Reading a nanobody interface on a DUF6378 domain-containing protein

The target, a DUF6378 domain-containing protein, had this sequence: MSILTKAEEIINGQRALDYGDALENHQRIANLWNTYLQKPVVDHNDVAVMMILLKIARFMENGYHEDTVVDIAGYAGVLEKMQLPPEQRYPVHQPSGFVDLQRELEDL

The starting binder, a nanobody of 121 residues, had this one: QVQLQESGGGLVQPGGSLRLSCAASGFTSRRSTMSWVRQAPGEGREWVSVIYLSSGYTYYVDSVKGRFTIARDNVKNTLYLLMDSLKSDDTAVYYCAKVETLFAPDGKEYWGQGTQVTVSS

Here is the predicted structure of the unmutated complex.
């Protein structure tokens, strides 16, 4: 399985349904960072870029590891997804009906 | 060079309303936030409301939630703060600020000169 296929599954597969709107999640992180920084200098895009930089720092220390590259590709995909309107930010394979999604979240 | 010019302040009675405006000029190709920041005499600066230009996401400090609304007119390149149900605690100089994103080369902040809002009987 290619790292691109693995990254696609992380950001758009069944597990992605558990995390909800990618933009909202990353903006929540940005809000916390801006609280620490005491000014509004981070947005949801910056969070994804900062996570990519974290993975690059791991590459600089340890060289190539598959999970590092999967994560970089994943955050690039998240960054793209966050440019979309809210209704397009959900995973490719959405379950039919909202009841099924609610039941899956409750079973975790 | 980004330049910010506030207007719309004044004297108003408690329960009244005001609309602040911030006209922005200059090059704005960088990702940024725009904000209203207030400072009362003898107090520190307080970030009242923020709009994130990349997404339109808005933030409000708890003390103004439900009373203040931040909005932007992209055609006029103007930021607004609609203030309703004003209280004496809202008395302050209100500044417009534009803050470039974390990854901007210089990380610059741009500030207007401020406009006075006074809420008094």
């Amino acid at each position: 399985m290619s790292i691109l296929t693995k990254a696609e599954e992380i950001i758009n597969g069944q597990r992605a349904l558990d995390y909800g709107d990618a933009l909202e999640n990353h903006q929540r992180i940005a809000n916390l960072w801006n609280t620490y920084l005491q000014k509004p200098v981070v947005d949801h895009n910056d969070v994804a870029v900062m996570m990519i930089l974290l993975k690059i720092a791991r590459f600089m220390e340890n060289g190539y590891h598959e999970d590092t590259v999967v994560d970089i590709a994943g955050y690039a995909g998240v960054l793209e997804k966050m440019q979309l309107p809210p209704e397009q930010r959900y995973p490719v394979h959405q379950p039919s009906g909202f009841v099924d999604l609610q039941r899956e979240l409750e079973d975790l | 060079q980004v330049q910010l010019q506030e207007s719309g302040g004044g004297l108003v009675q408690p329960g009244g309303s005001l609309r602040l405006s911030c006209a922005a000029s200059g090059f704005t190709s960088r990702r940024s936030t725009m904000s209203w920041v207030r400072q009362a005499p003898g107090e520190g600066r307080e970030w009242v409301s923020v709009i994130y230009l990349s997404s339109g996401y808005t933030y409000y400090v708890d003390s103004v939630k439900g009373r203040f609304t931040i909005a932007r007119d992209n055609v006029k390149n103007t930021l607004y703060l609609l203030m309703d149900s004003l209280k004496s605690d809202d008395t302050a100089v209100y500044y417009c600020a534009k803050v470039e994103t974390l990854f901007a080369p210089d990380g610059k902040e741009y500030w207007g000169q401020g406009t006075q809002v006074t809420v008094s009987s």

The site comprised a target loop, Q38 to D43, and the helices on either side. The binder's CDR1 and CDR2 loops met target P40 and several polar side chains, while CDR3 lay against target V41, D46, V49 and M50. Numbering runs sequentially along each chain and follows no antibody scheme. Every structure and change in binding described here was computed, and none was measured.

Round 1 made T33->F and Y57->N in the starting binder. T33 had rested on target P40 and hydrogen-bonded to its backbone, while Y57 had touched target Q27 and bonded to N31. Predicted affinity was far lower, and no reliable pose emerged. Phenylalanine lacks threonine's hydroxyl and asparagine lacks tyrosine's reach, so both hydrogen bonds may have been lost.

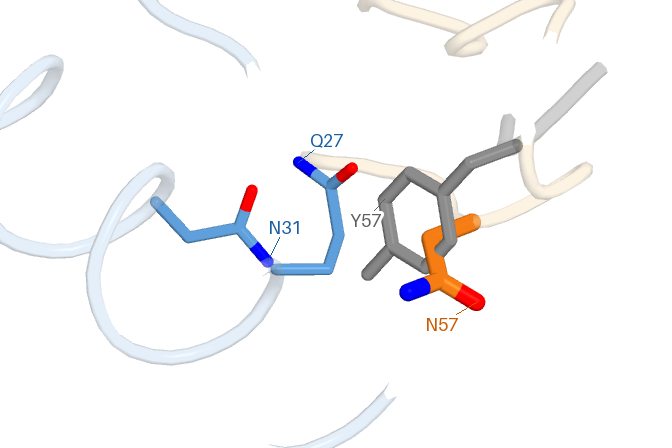
Y57->N beside target Q27 and N31, with the old side chain gray, the new one orange and target residues blue. Here and below, any dashes link polar atoms that lie close in one sampled model; the text counts only contacts that most of the models share.

Round 2 returned to the start for S54->I and T101->D. S54 had hydrogen-bonded to target D43, and T101 had grazed target V41 and D46. The pair lowered predicted affinity. The binder could not be placed with confidence, but a new carboxylate near target D43 and D46 would plausibly be repelled.

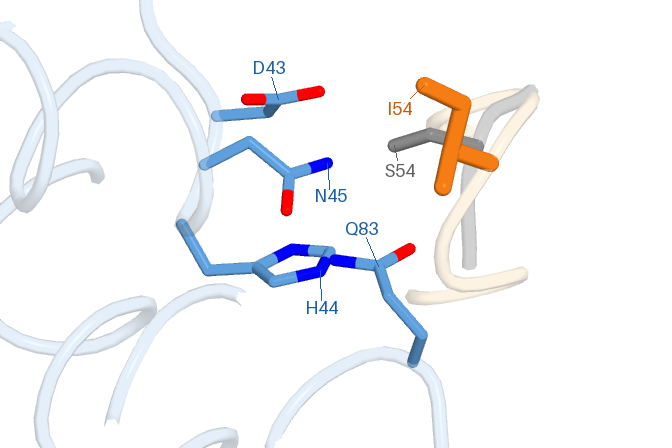
S54->I laid onto the earlier pose, with target D43, H44, N45 and Q83.

Round 3 combined S54->L, S55->H, V99->I and L102->W. On the target, S54 had bonded to D43, S55 had brushed L23 and H44, V99 had touched V41, and L102 had met M50 while pairing backbones with V41. Predicted affinity was about unchanged, so the start was retained. In a shifted pose, L54 lost contact and I99 loosened, but H55 took over the bond to target D43, and W102 reached target W33, L37 and V42. Gains and losses may have cancelled.

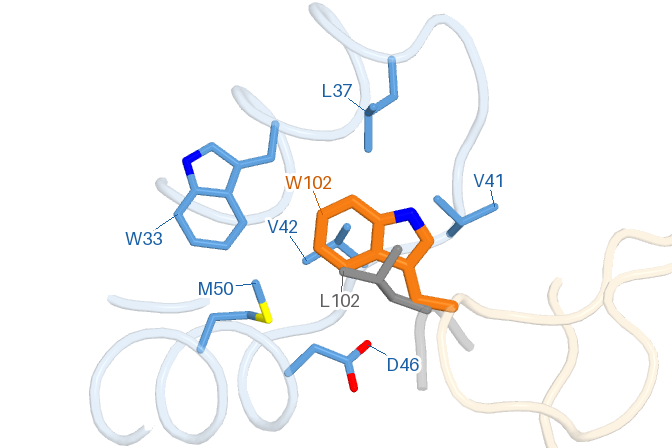
L102->W among target W33, L37, V41, V42, D46 and M50.

Round 4 brought M34->L, V99->M, F103->L and G107->W. V99 had leaned on target V41 and F103 on target D46, V49, M50 and L53, while the other two had no stable contact. Predicted affinity was higher, and all four mutations were carried forward in the best design so far. M99 covered target P40 and V41, L103 gave up only L53, W107 skimmed K39 and V41, and L34 made no steady contact. Binder T101 also gained a hydrogen bond to target D46. CDR3 may have settled more snugly, though no single mutation could be credited.

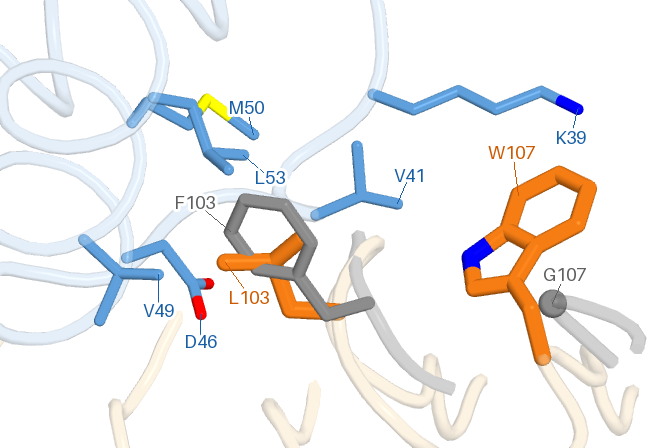
F103->L and G107->W with target K39, V41, D46, V49, M50 and L53.

Round 5 tried Y57->F and L103->I on that design. Y57 had lain against target Q27 and N31, bonding to the latter, and L103 against target D46, V49 and M50. Predicted affinity came out lower. Lacking a hydroxyl, F57 lost the bond and lay against target L23, E24 and Q27, while I103 gained a backbone bond to target D46 but missed M50. Either loss could have mattered.

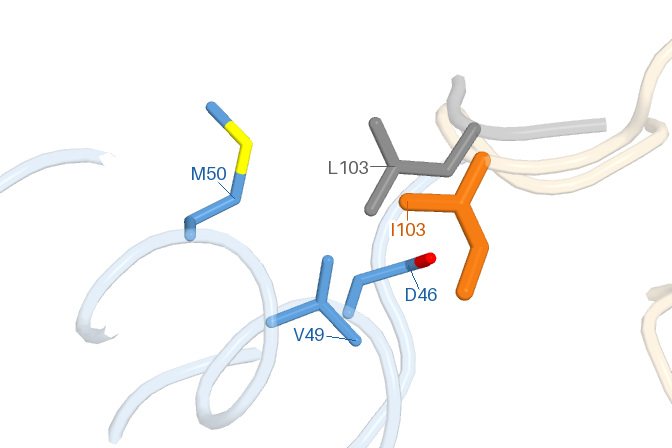
L103->I beside target D46, V49 and M50.

Round 6 paired Y52->N with L102->I. Y52 had contacted target Q27 and D43 and hydrogen-bonded to N34, while L102 had held target V41 through both backbone and side chain. Predicted affinity fell far lower, with no trustworthy pose. Asparagine was probably too short to span the tyrosine's partners, although the isoleucine may have contributed.

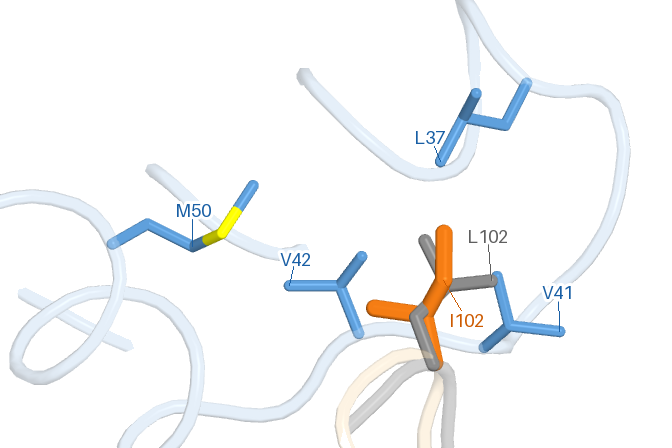
L102->I near target L37, V41, V42 and M50.

In round 7 the mutations were V50->I and T101->A. Binder V50 had sat on target P40, and T101 had touched target V41 and D43 and bonded to D46. Predicted affinity held about level, and neither was kept. I50 still covered the proline, whereas A101 made only glancing contact, suggesting that the threonine's hydrogen bond was dispensable.

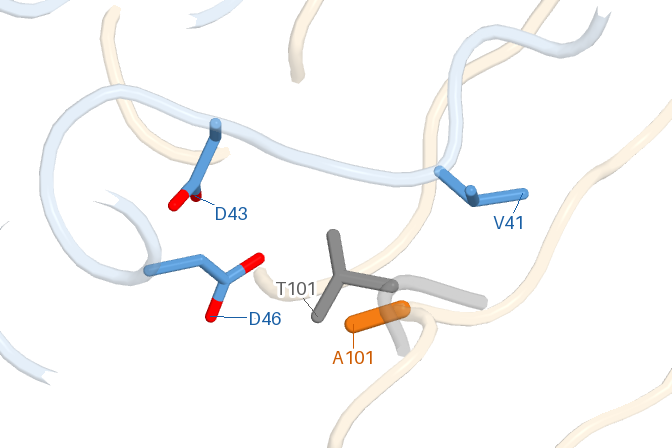
T101->A with target V41, D43 and D46.

Round 8 introduced S35->L, E100->V, T101->E and L103->V. S35 and E100 had grazed target P40 and V41 respectively, T101 had engaged target V41, D43 and D46, and L103 the helix from D46 to M50. The result was a much lower predicted affinity. The binder moved, with L35 meeting target P40 and all three mutated CDR3 residues losing steady contact. A glutamate facing two aspartates, together with a shorter residue at 103, may have dislodged the loop.

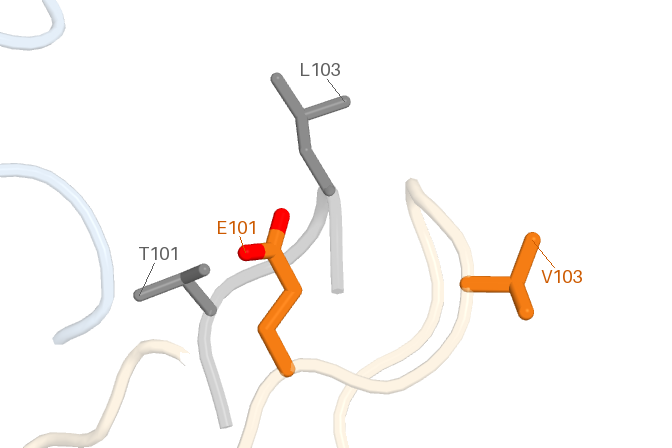
L103->V and T101->E, with the old binder laid onto the new pose and no target residue near enough to draw.

Round 9 tested Y52->H and T101->Y. Y52 had spanned target Q27, N34 and D43, and T101 had sat against target V41, D43 and D46. Predicted affinity was far lower, and the pose was unresolved. Histidine may have fallen short of the tyrosine's contacts, while a large ring at 101 may have crowded the target loop.

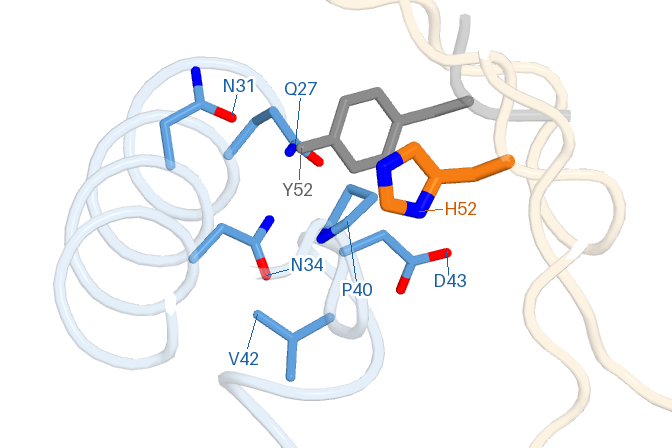
Y52->H among target Q27, N31, N34, P40, V42 and D43.

Round 10 made S54->Y and L103->K, replacing a hydrogen-bond partner of target D43 and a leucine lying on target D46, V49 and M50. This variant had lower predicted affinity. Y54 met target N45 and binder S55 picked up the bond to D43, but K103 found no stable partner. Despite the nearby aspartate, lysine probably suited the hydrophobic patch poorly.

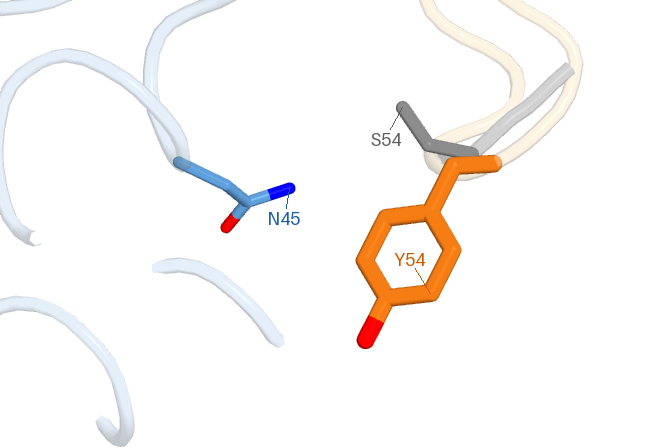
S54->Y beside target N45, with the old binder laid onto the new pose.

Round 11 changed CDR2 through V50->A, Y52->R, S54->R and S55->R. On the target, V50 had touched P40, Y52 had spanned Q27, N34 and D43, S54 had bonded to D43, and S55 had met L23. Predicted affinity dropped steeply, and no dependable pose was found. Three clustered arginines may have crowded and repelled one another, outweighing any attraction to the target's aspartates.

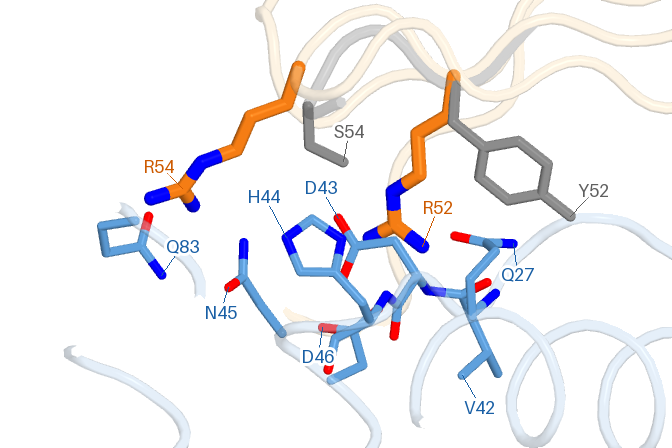
Y52->R and S54->R laid onto the earlier pose, with target Q27, V42 to D46 and Q83.

Round 12 joined T33->I to Y52->H. The old hydroxyls had bonded to the target's P40 backbone and to N34, respectively. Again predicted affinity was far lower, with the binder's placement uncertain. Isoleucine is branched like threonine but its side chain cannot hydrogen-bond, so two polar anchors may have gone together.

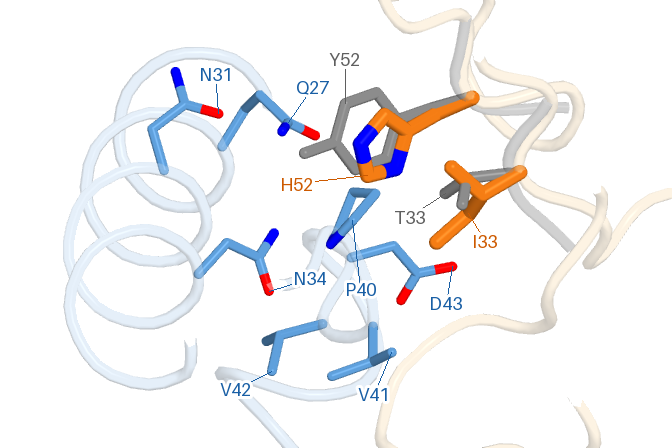
Y52->H and T33->I laid onto the earlier pose, with target Q27, N31, N34 and P40 to D43.

Round 13 combined T101->Y and L103->I, at positions that together had covered target V41, D43, D46, V49 and M50. A much lower predicted affinity followed. The pose shifted and neither new residue held contact. Since I103 had stayed on the target in round 5, the bulky tyrosine was the likelier cause of the displacement.

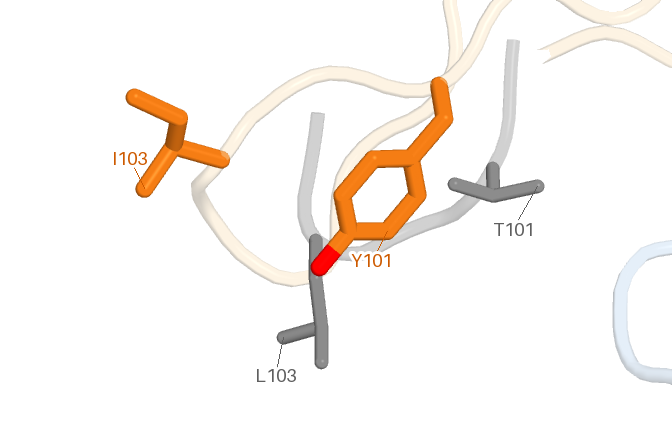
T101->Y and L103->I, with the old binder laid onto the new pose and no target residue within drawing range.

Round 14 made S29->D and E100->S. S29 had no stable target contact, and E100 had only brushed target V41. Predicted affinity was higher, making this the best design so far, with both mutations added to those of round 4. Neither residue gained a contact, so their own interactions did not explain the result. Nearby, the backbones of binder L102 and L103 bonded to target D46 as T101 let go of it, perhaps reflecting a small adjustment of CDR3.

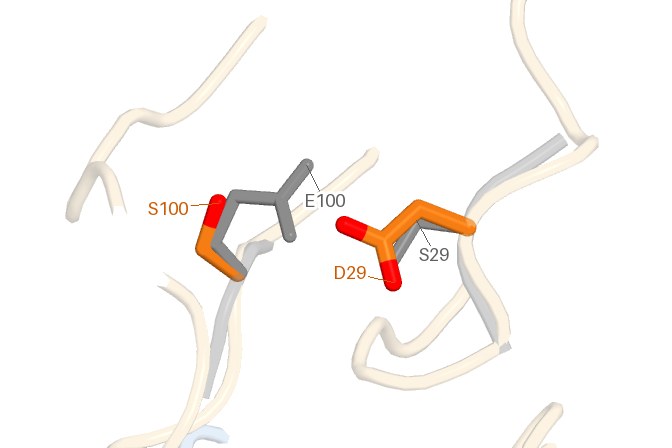
E100->S and S29->D, with no target residue close enough to draw.

Round 15 applied S54->A, S100->E, T101->G and W107->P to the new design. S54 had bonded to target D43, S100 had grazed V41, T101 had touched both, and W107 had no steady partner. Predicted affinity scarcely moved, and the set was dropped. The new residues made faint contact at most, and both backbone bonds to target D46 disappeared, which cautioned against crediting those bonds alone for round 14.

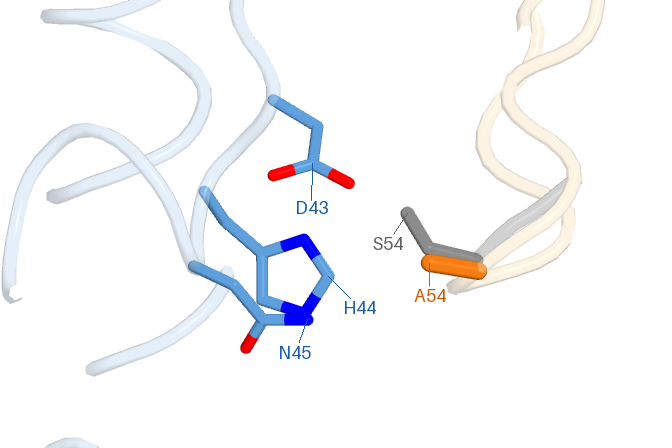
S54->A near target D43, H44 and N45.

Round 16 tried T33->L and V50->Y. Both old residues had pressed on target P40, with T33 also bonding to its backbone. Predicted affinity ended up lower. Both replacements still reached the proline, and binder Y52 now bonded to its backbone, but M99 and T101 lost their packing against target V41. The added bulk may have nudged CDR3 away.

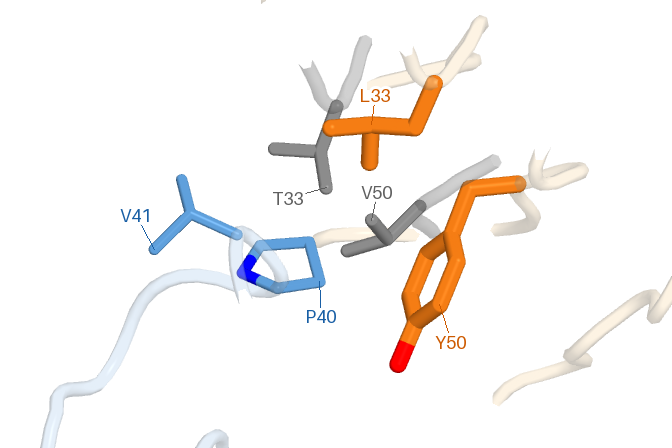
T33->L and V50->Y at target P40 and V41.

Round 17 comprised V50->F, T101->V, L102->I and L103->Y. On the target, V50 had met P40, T101 had met V41 and D43, and the leucines had covered V41, V42, D46, V49 and M50. Together the mutations gave lower predicted affinity. F50 and V101 kept their partners, but I102 packed less widely, Y103 left target V49 for D43 and N45, and binder S54 lost its bond to D43. Poorer hydrophobic coverage was a plausible cause.

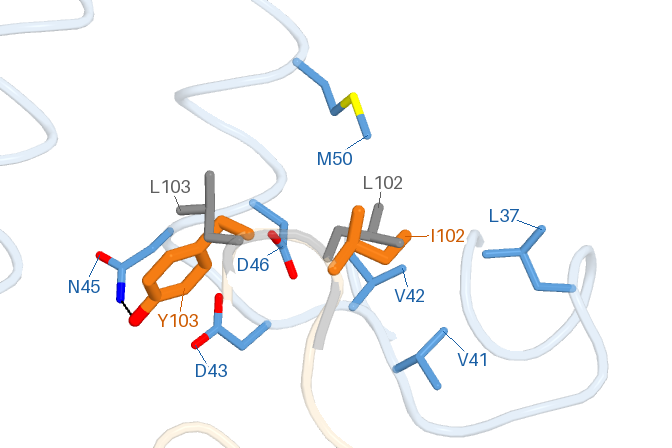
L102->I and L103->Y with target L37, V41 to D43, N45, D46 and M50.

Round 18 made T33->H, M99->I, S100->E and T101->G. T33 had held target P40, M99 had lain on K39 and V41, S100 had skimmed V41, and T101 had touched V41 and D43. Predicted affinity was far lower, without a credible pose. The other three mutations had each appeared in neutral variants, so suspicion fell on H33, perhaps too large beside the proline.

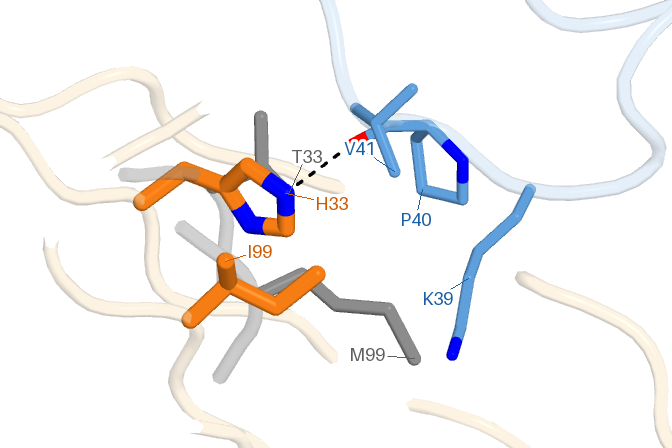
M99->I and T33->H beside target K39, P40 and V41.

Round 19 brought V50->I, Y52->A, S100->A and L103->F. On the target, V50 had touched P40, Y52 had spanned Q27, N34 and D43, S100 had grazed V41, and L103 had met D46 and V49. Predicted affinity sank far lower, and the pose was uncertain. I50 and F103 had both been accommodated before, making removal of the tyrosine the likeliest explanation.

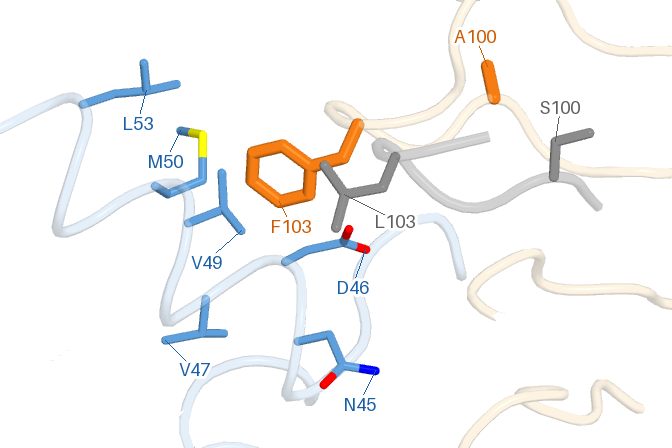
L103->F and S100->A with target N45, D46, V47, V49, M50 and L53.

The best design overall came from round 14 and carried S29->D, M34->L, V99->M, E100->S, F103->L and G107->W. Its predicted affinity was far higher than the start's, although its interface was modelled with only moderate confidence.

Its sequence was: QVQLQESGGGLVQPGGSLRLSCAASGFTDRRSTLSWVRQAPGEGREWVSVIYLSSGYTYYVDSVKGRFTIARDNVKNTLYLLMDSLKSDDTAVYYCAKMSTLLAPDWKEYWGQGTQVTVSS

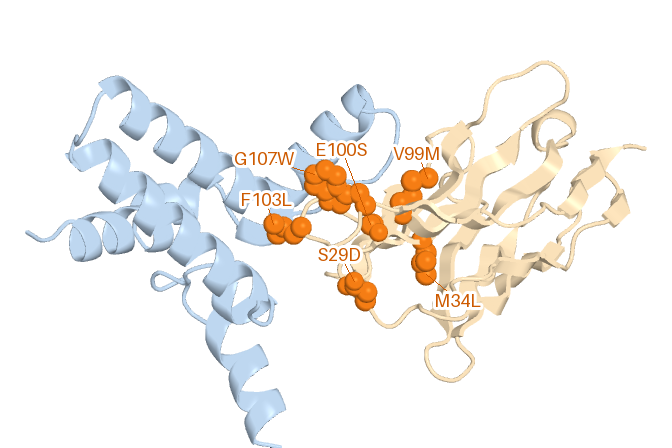
The whole final complex, with the target pale blue, the binder pale orange and side chains differing from the start as orange spheres.

Because mutations always came in groups, the preferences at single positions remained inferences. The predictions favored a binder that enclosed target P40 with a small hydroxyl-bearing T33, an aromatic W47 and a modest aliphatic residue at 50. They also favored tyrosines at 52 and 57, combining packing with hydrogen bonds to target N34 and N31. In CDR3, the preferred arrangement put a flexible hydrophobic M99 on target V41, leucines at 102 and 103 across target V41, V49 and M50, and E109 in a salt bridge with target K39. Binder position 101 seemed to need small size more than a hydrogen bond, and the bond from S54 appeared dispensable.

The changes to avoid, by these predictions, were replacing Y52, enlarging T33, putting rings at 50, clustering arginines in CDR2, placing acidic or bulky residues at 101, and exchanging the CDR3 leucines for beta-branched or polar side chains.